# A minibinder against molybdate-binding protein

The binder covers a largely polar surface of molybdate-binding protein. A threonine-rich helix runs into a glycine-containing turn with exposed backbone, and nearby lie a strand and a patch bearing lysines and a glutamate.

Target sequence: MRARALVAVLLTLTGCSAAQPAAEPSTTGLTGELTVFAAASLQDAFDDLGAEFAEQNPGVTVQPTTYDGSATLATQLTGGASADVFASADTQTMSTVTDAGLAVGPATVFTTNTLEIVVAAGNPLGIDSLADLAALSTSGGKVVLCGVQVPCGSAAHEVLDGLALTPVSEEQNVKAVLTKVQTGDADAGLVYRTDVLSAGGAVDGVPFPEAATAVNEYPIVALEDGAVAQAFVDLVLSDAGQRVLAAAGFSAP

Starting binder: SLLDEFLKIKDKDDYDQQQQFFQQILQYQQYDAENGKVDEEGQKLFQQLLFAYNEYNQYYYRGNAKEVFYSYQKLMDAFEQYAEYIESKQ

Modelled complex:
Amino acid sequence: MRARALVAVLLTLTGCSAAQPAAEPSTTGLTGELTVFAAASLQDAFDDLGAEFAEQNPGVTVQPTTYDGSATLATQLTGGASADVFASADTQTMSTVTDAGLAVGPATVFTTNTLEIVVAAGNPLGIDSLADLAALSTSGGKVVLCGVQVPCGSAAHEVLDGLALTPVSEEQNVKAVLTKVQTGDADAGLVYRTDVLSAGGAVDGVPFPEAATAVNEYPIVALEDGAVAQAFVDLVLSDAGQRVLAAAGFSAP
Amino acid sequence: SLLDEFLKIKDKDDYDQQQQFFQQILQYQQYDAENGKVDEEGQKLFQQLLFAYNEYNQYYYRGNAKEVFYSYQKLMDAFEQYAEYIESKQ
């Protein structure tokens, strides 16, 4: 009858071992609101990070993230829009916000991306290169790009140096380019690798070697000096945040 | 005027024209903000417009027709209110 006391000790030891997940406390005492402005290409990753942030911080009201082209978001911010965090698709656009004196602390590059050619599923026009894309644009095909002030348009301009490409329209953000190809309103365009992946097979991506010469660096910055803004920036920079970005197809900085 | 430009688009349901008009609003607001000319009413109307614009773009890309319709109406109301405010300052 004395052997039953040893079984209770083993159960206690098992309980102690289960107390070691690397996770921080499941919830915090933070309160307030979080408003994030993020480049359109970040939509899937930042929706997931926003949901994770809300789970960790139940006292914070997490507003739906505002997604648009980074240039449009920067103009909204300099026009007096209220946000706690800004994440841009390039450093040049971030400099517009930081030079206006809106940042709290330094901007940090947290991920990278590269362009791909986007075409209809199955690549019915057989586009295999930037030269093919340019030829399509001059032979009556509908090629769409981001405007040059938008980070995807700046990257497109860089990789297309020396090629004659005549787009039928220029879009305010990369999601608008993706949508026009997905709906058949355009035959092809330039988007990010992550935008192709987010479409789940509704389009095809065609990688090209020139993309490596125009890698987009994504900086993030707090716009408010409160703990909520910094905690979200910290989540994006954490191992957990970096795994979410990698799963969406972003690369390490 | 900004109101005249709104009246040209308000019944068109043309996403590209709505984006172009939004960019015009941003230019007015950015100029006034840089020059310290944004008053409390202007800031309130700008924030309401940004909320309506973001909601409409979210639904426009997702393709939920009922939510697109209602968010479109809110956006058109916000565009009009901002454009009327700008005209009232002249």

All structures and effects on binding described here are computed predictions, not laboratory measurements.

The binder's second helix lies along target T72, T75, Q76 and G79, while its third reaches target G80, A81, T66 and T179. Each mutant is made from, and compared with, the template, meaning the best design so far.

## L26V and Q47I

After these replacements, the binder is predicted to show a large loss in affinity. In the template, L26 of the second helix rests against target T75 and Q76, and Q47 of the third hydrogen-bonds to the backbone of target G80. The mutant cannot be placed reliably on the target, so its contacts offer no explanation. Neither replacement is kept.

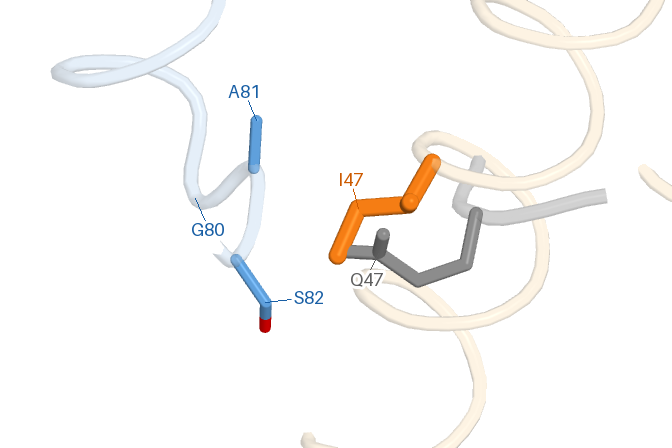
Q47I near target G80, A81 and S82, with the mutant laid onto the template's pose (old side chain gray, new orange, target residues blue). Dashes in these pictures mark polar contacts in a single prediction; some don't hold up in repeat predictions, and the text doesn't count them.

## Q58N

The model suggests that Q58N leaves affinity about where it was. Binder Q58, on the third helix, only grazes target P64, and the shorter asparagine makes no lasting contact. There seems little to lose, and the template stands.

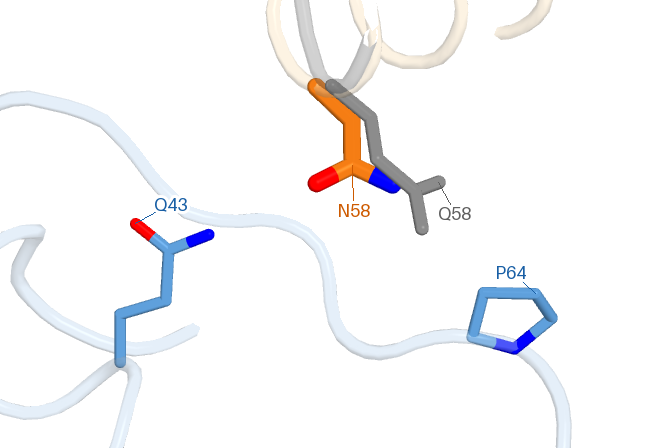
Q58N with target Q43 and P64.

## N57T

With N57T, the binder is expected to bind about as strongly. This third-helix asparagine just brushes target D68, and threonine gives up that marginal contact at no evident cost. N57 stays.

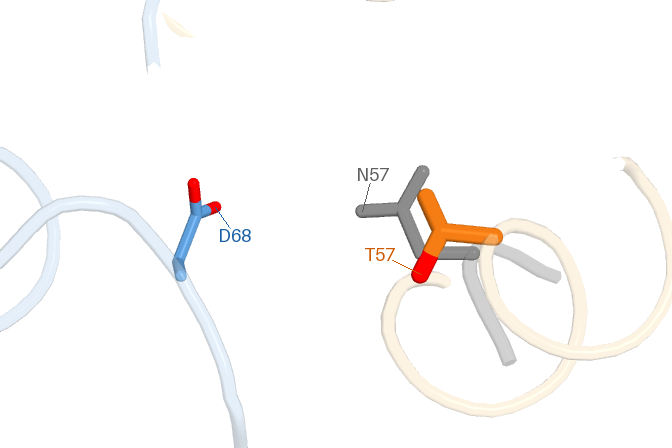
N57T beside target D68.

## N57S

The predicted consequence of N57S is preserved binding. Serine also lacks a stable partner, while binder F46 gains contact with target G79. Both replacements at position 57 suggest that it contributes little in this template, which is retained.

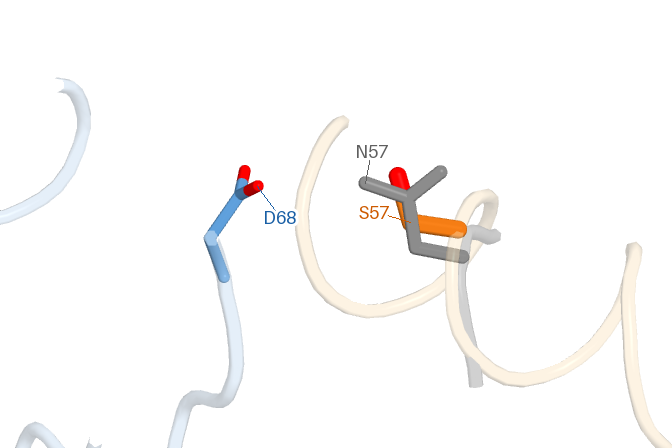
N57S beside target D68.

## A33M and F46W

Together, A33M and F46W likely make a looser binder, according to the model. On the second helix, methionine meets target G79 as alanine does. On the third, tryptophan trades phenylalanine's packing against target A81 for a hydrogen bond to the G79 backbone. New contacts appear elsewhere with target Q43, Q76 and Q172, but do not compensate. The turn may accommodate extra bulk poorly, though either replacement could be responsible. Both are dropped.

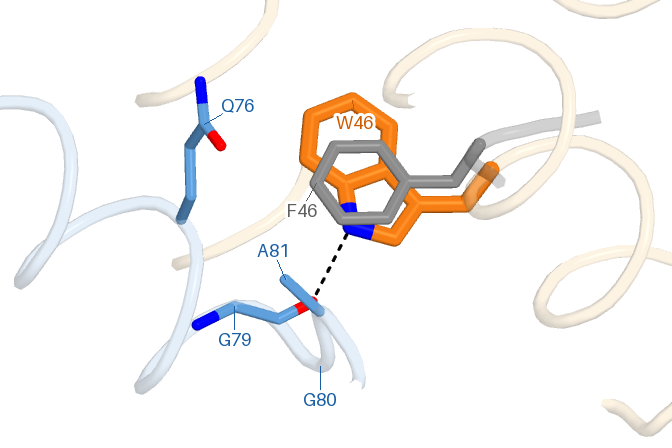
F46W with target Q76, G79, G80 and A81.

## Y31E and F46Y

Set against the template, this mutant is judged better in predicted binding. Binder position 31, on the second helix, has no persistent target contact before or after. At position 46, tyrosine keeps the contact with target A81, extends over G79 and G80, and hydrogen-bonds to the backbone of Q76.

A flat ring tipped with a hydroxyl suits a glycine turn, where no side chains shield the backbone. This plausibly explains the gain, although a contribution from Y31E cannot be excluded. Both replacements enter the template.

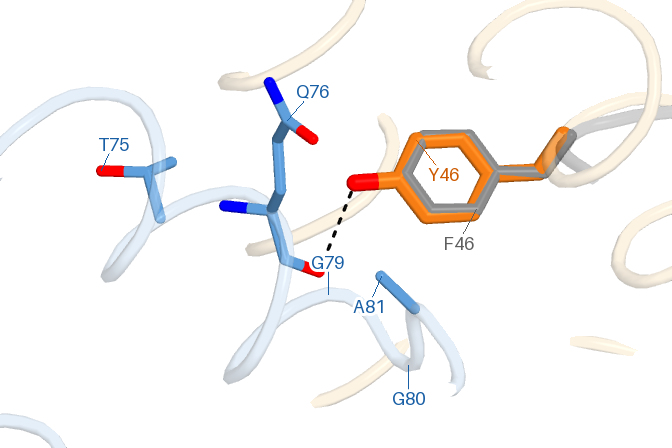
F46Y with target T75, Q76, G79, G80 and A81.

## Y61I

After Y61I, the binder shows a computed gain in affinity. This third-helix position moves its contact from target T179 to K175, whose long hydrocarbon stem can pair with an aliphatic side chain. Elsewhere, binder Y15 meets target A176, and binder Q58 lies against target Y67 and hydrogen-bonds to its backbone. The more compact isoleucine may let both helices settle better. It is carried forward.

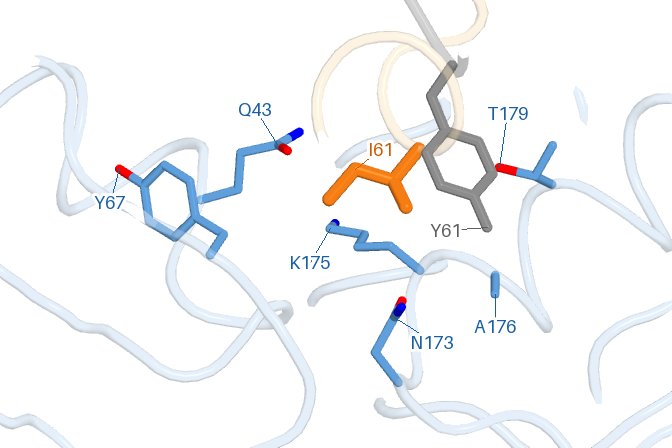
Y61I near target K175, A176 and T179, with the old binder laid onto the new pose.

## N54A and R62M

The model suggests that these third-helix replacements leave affinity far lower. In the current template, N54 touches target T66 and hydrogen-bonds to target Q76, while R62 lies against target Q43 and forms a salt bridge with target D47.

Alanine scarcely reaches T66, and methionine finds no regular partner. Binder Y15, Q19 and Q47 also lose contacts, suggesting a wider loosening that cannot be assigned to either replacement alone. The template is unchanged.

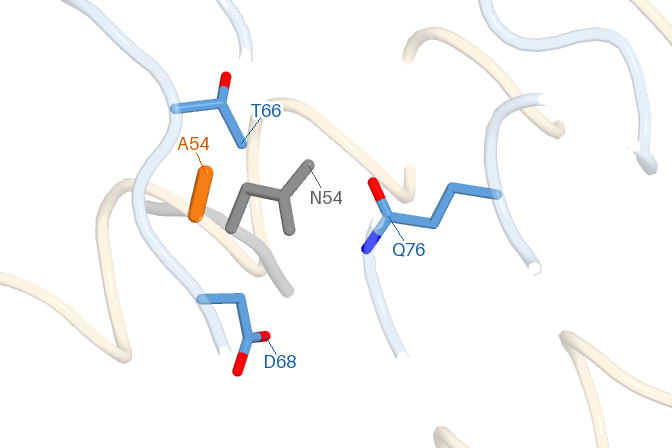
N54A with target T66, D68 and Q76.

## Q30V

Given Q30V, the binder is predicted to bind more strongly. Glutamine on the second helix contacts target T75 and hydrogen-bonds to T78. Valine keeps only the T75 contact, while binder F22 gains one with target T72. Threonine offers a methyl group as well as a hydroxyl, and nonpolar packing may be worth more here than a hydrogen bond for which water competes. V30 joins the template.

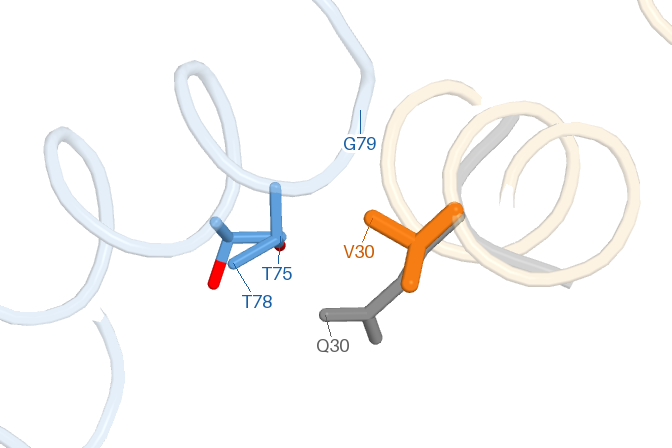
Q30V with target T75, T78 and G79.

## V30A and Y46F

The computed consequence of this pair is weakened binding. Alanine only skims target T75, T78 and G79. Phenylalanine still meets target G79, but loses the G80 contact and the hydrogen bond to the Q76 backbone. Both losses fit the proposed roles of binder V30 and Y46, though their shares are unknown. The template keeps both residues.

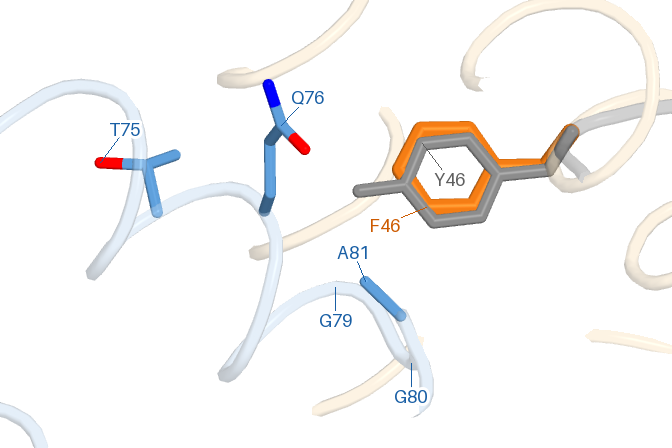
Y46F with target T75, Q76, G79, G80 and A81.

## Q29E and A33S

Q29E with A33S is predicted to make a much looser binder. Both second-helix residues of the template sit against target G79, and Q29 hydrogen-bonds to its backbone. Glutamate cannot donate such a bond, and serine adds polarity at a close contact. Either could matter, but the mutant has no dependable bound structure to check. It is set aside.

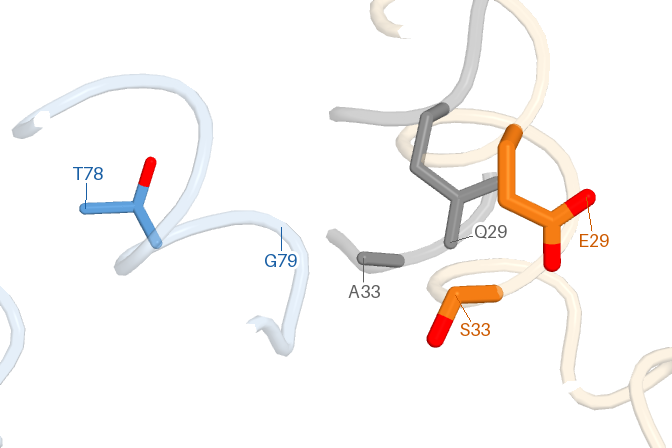
Q29E and A33S with target T78 and G79.

## Y46K and R62Q

This mutant's modelled binding is judged far worse than the template's. Lysine removes the ring that covers target G79 and G80, and glutamine removes the charge that pairs with target D47. No reliable placement emerges, so the new contacts are unknown. Neither replacement is adopted.

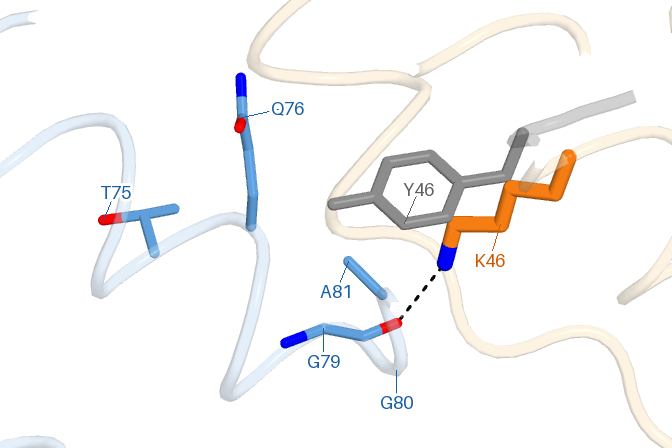
Y46K with target T75, Q76, G79, G80 and A81.

## I61S

After I61S, the binder is expected to lose affinity. Serine gives up the packing against target K175 and only grazes T179. Binder Y15 also parts from target N173 and A176, and binder Q19 from target Q172. Since isoleucine outperforms both tyrosine and serine, a medium-sized nonpolar side chain seems to seat this end of the interface best. I61 remains.

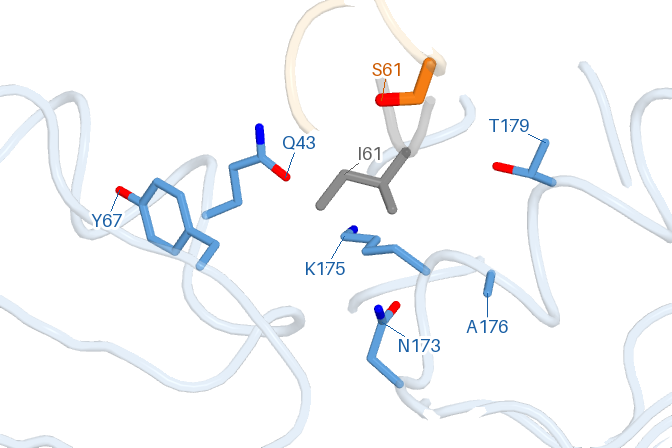
I61S near target N173, K175, A176 and T179.

## Q19N and R62E

The model suggests that this pair leaves affinity roughly unchanged. Asparagine on the second helix preserves the contact with target Q172. Glutamate loses the salt bridge to target D47 and hardly reaches target Q43. Binder Q58 leaves target Y67 for a hydrogen bond to target Q43, while binder Q23 and the I61 backbone gain bonds to target Q172 and T179, respectively. These exchanges may balance, and the template stands.

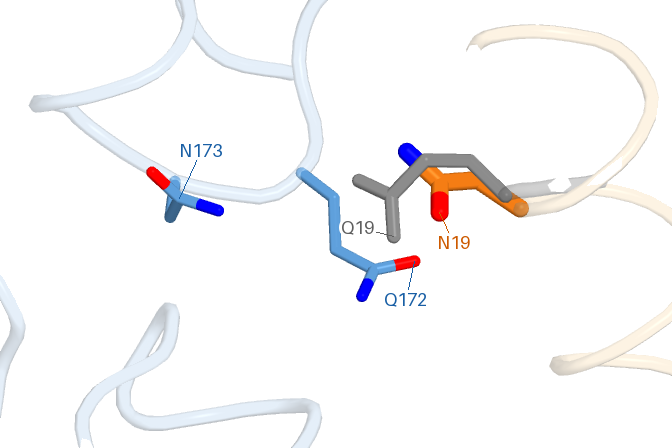
Q19N with target Q172 and N173.

## R62E

With R62E alone, the binder is predicted to bind about as strongly. The salt bridge disappears, as do hydrogen bonds from binder Y15, N54 and Q58, while the I61 backbone gains one to target T179. Tolerance of a charge reversal suggests that the bridge is dispensable. It also casts suspicion on N54A and Y46K in the earlier pairs, although neither is tested alone. R62 stays.

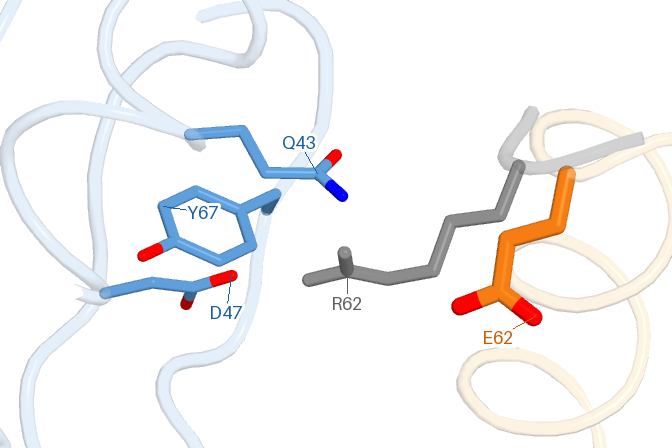
R62E with target Q43, D47 and Y67.

## L26I

The predicted consequence of L26I is greatly weakened binding. Isoleucine still contacts target T75 and Q76, but binder F22 loses target T72, and binder Y15 loses target N173 and A176. New contacts form with target Q172 and G79, so the contacts alone do not explain a loss this large. Branching next to the backbone, shared by valine in the earlier L26V pair, may disturb how the helix sits. Leucine is retained.

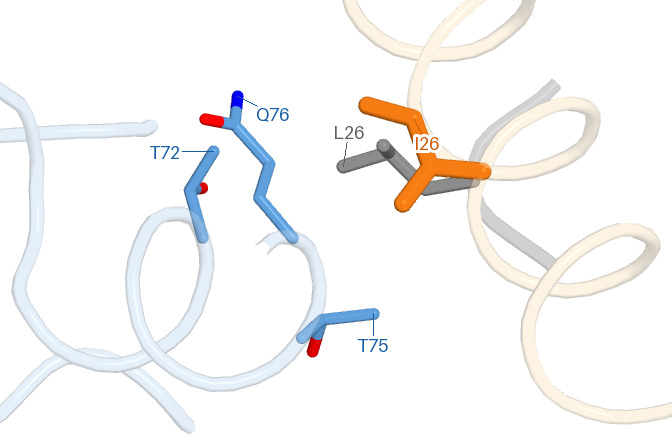
L26I with target T72, T75 and Q76.

## The design with Q30V, Y31E, F46Y and Y61I

The best design carries these four replacements. It is predicted to bind far better than the starting binder, and its interface is modelled with confidence.

Final sequence: SLLDEFLKIKDKDDYDQQQQFFQQILQYQVEDAENGKVDEEGQKLYQQLLFAYNEYNQYYIRGNAKEVFYSYQKLMDAFEQYAEYIESKQ

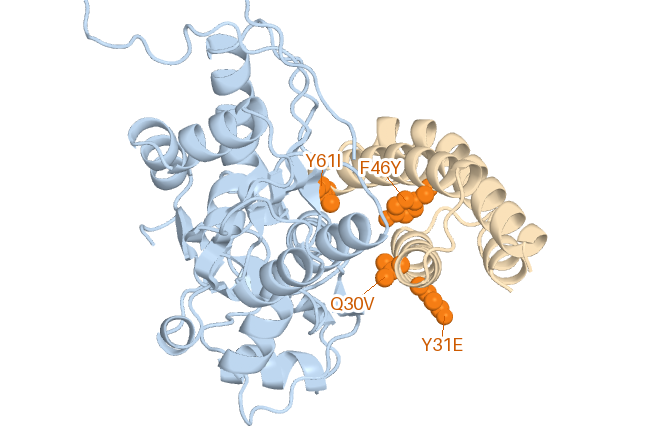
The final complex, with the target pale blue, the binder pale orange and side chains that differ from the start as orange spheres.

## What the target asks of a binder

The predictions favor well-fitted nonpolar side chains on this polar surface: leucine at binder position 26 against target T75 and Q76, valine at 30 against T75, and isoleucine at 61 against K175. Evidence from paired replacements, which is less direct, favors tyrosine at binder position 46 over the glycine turn, and keeping binder Q29 and A33 beside target G79 and binder N54 beside target T66 and Q76.

Binder position 62 tolerates charge reversal. Positions 57 and 58 accept small polar replacements in the starting design, though both make hydrogen bonds in the final one. The predictions disfavor branching near the backbone at 26 and serine at 61 and, less certainly, tryptophan or lysine at 46 and alanine at 30 or 54.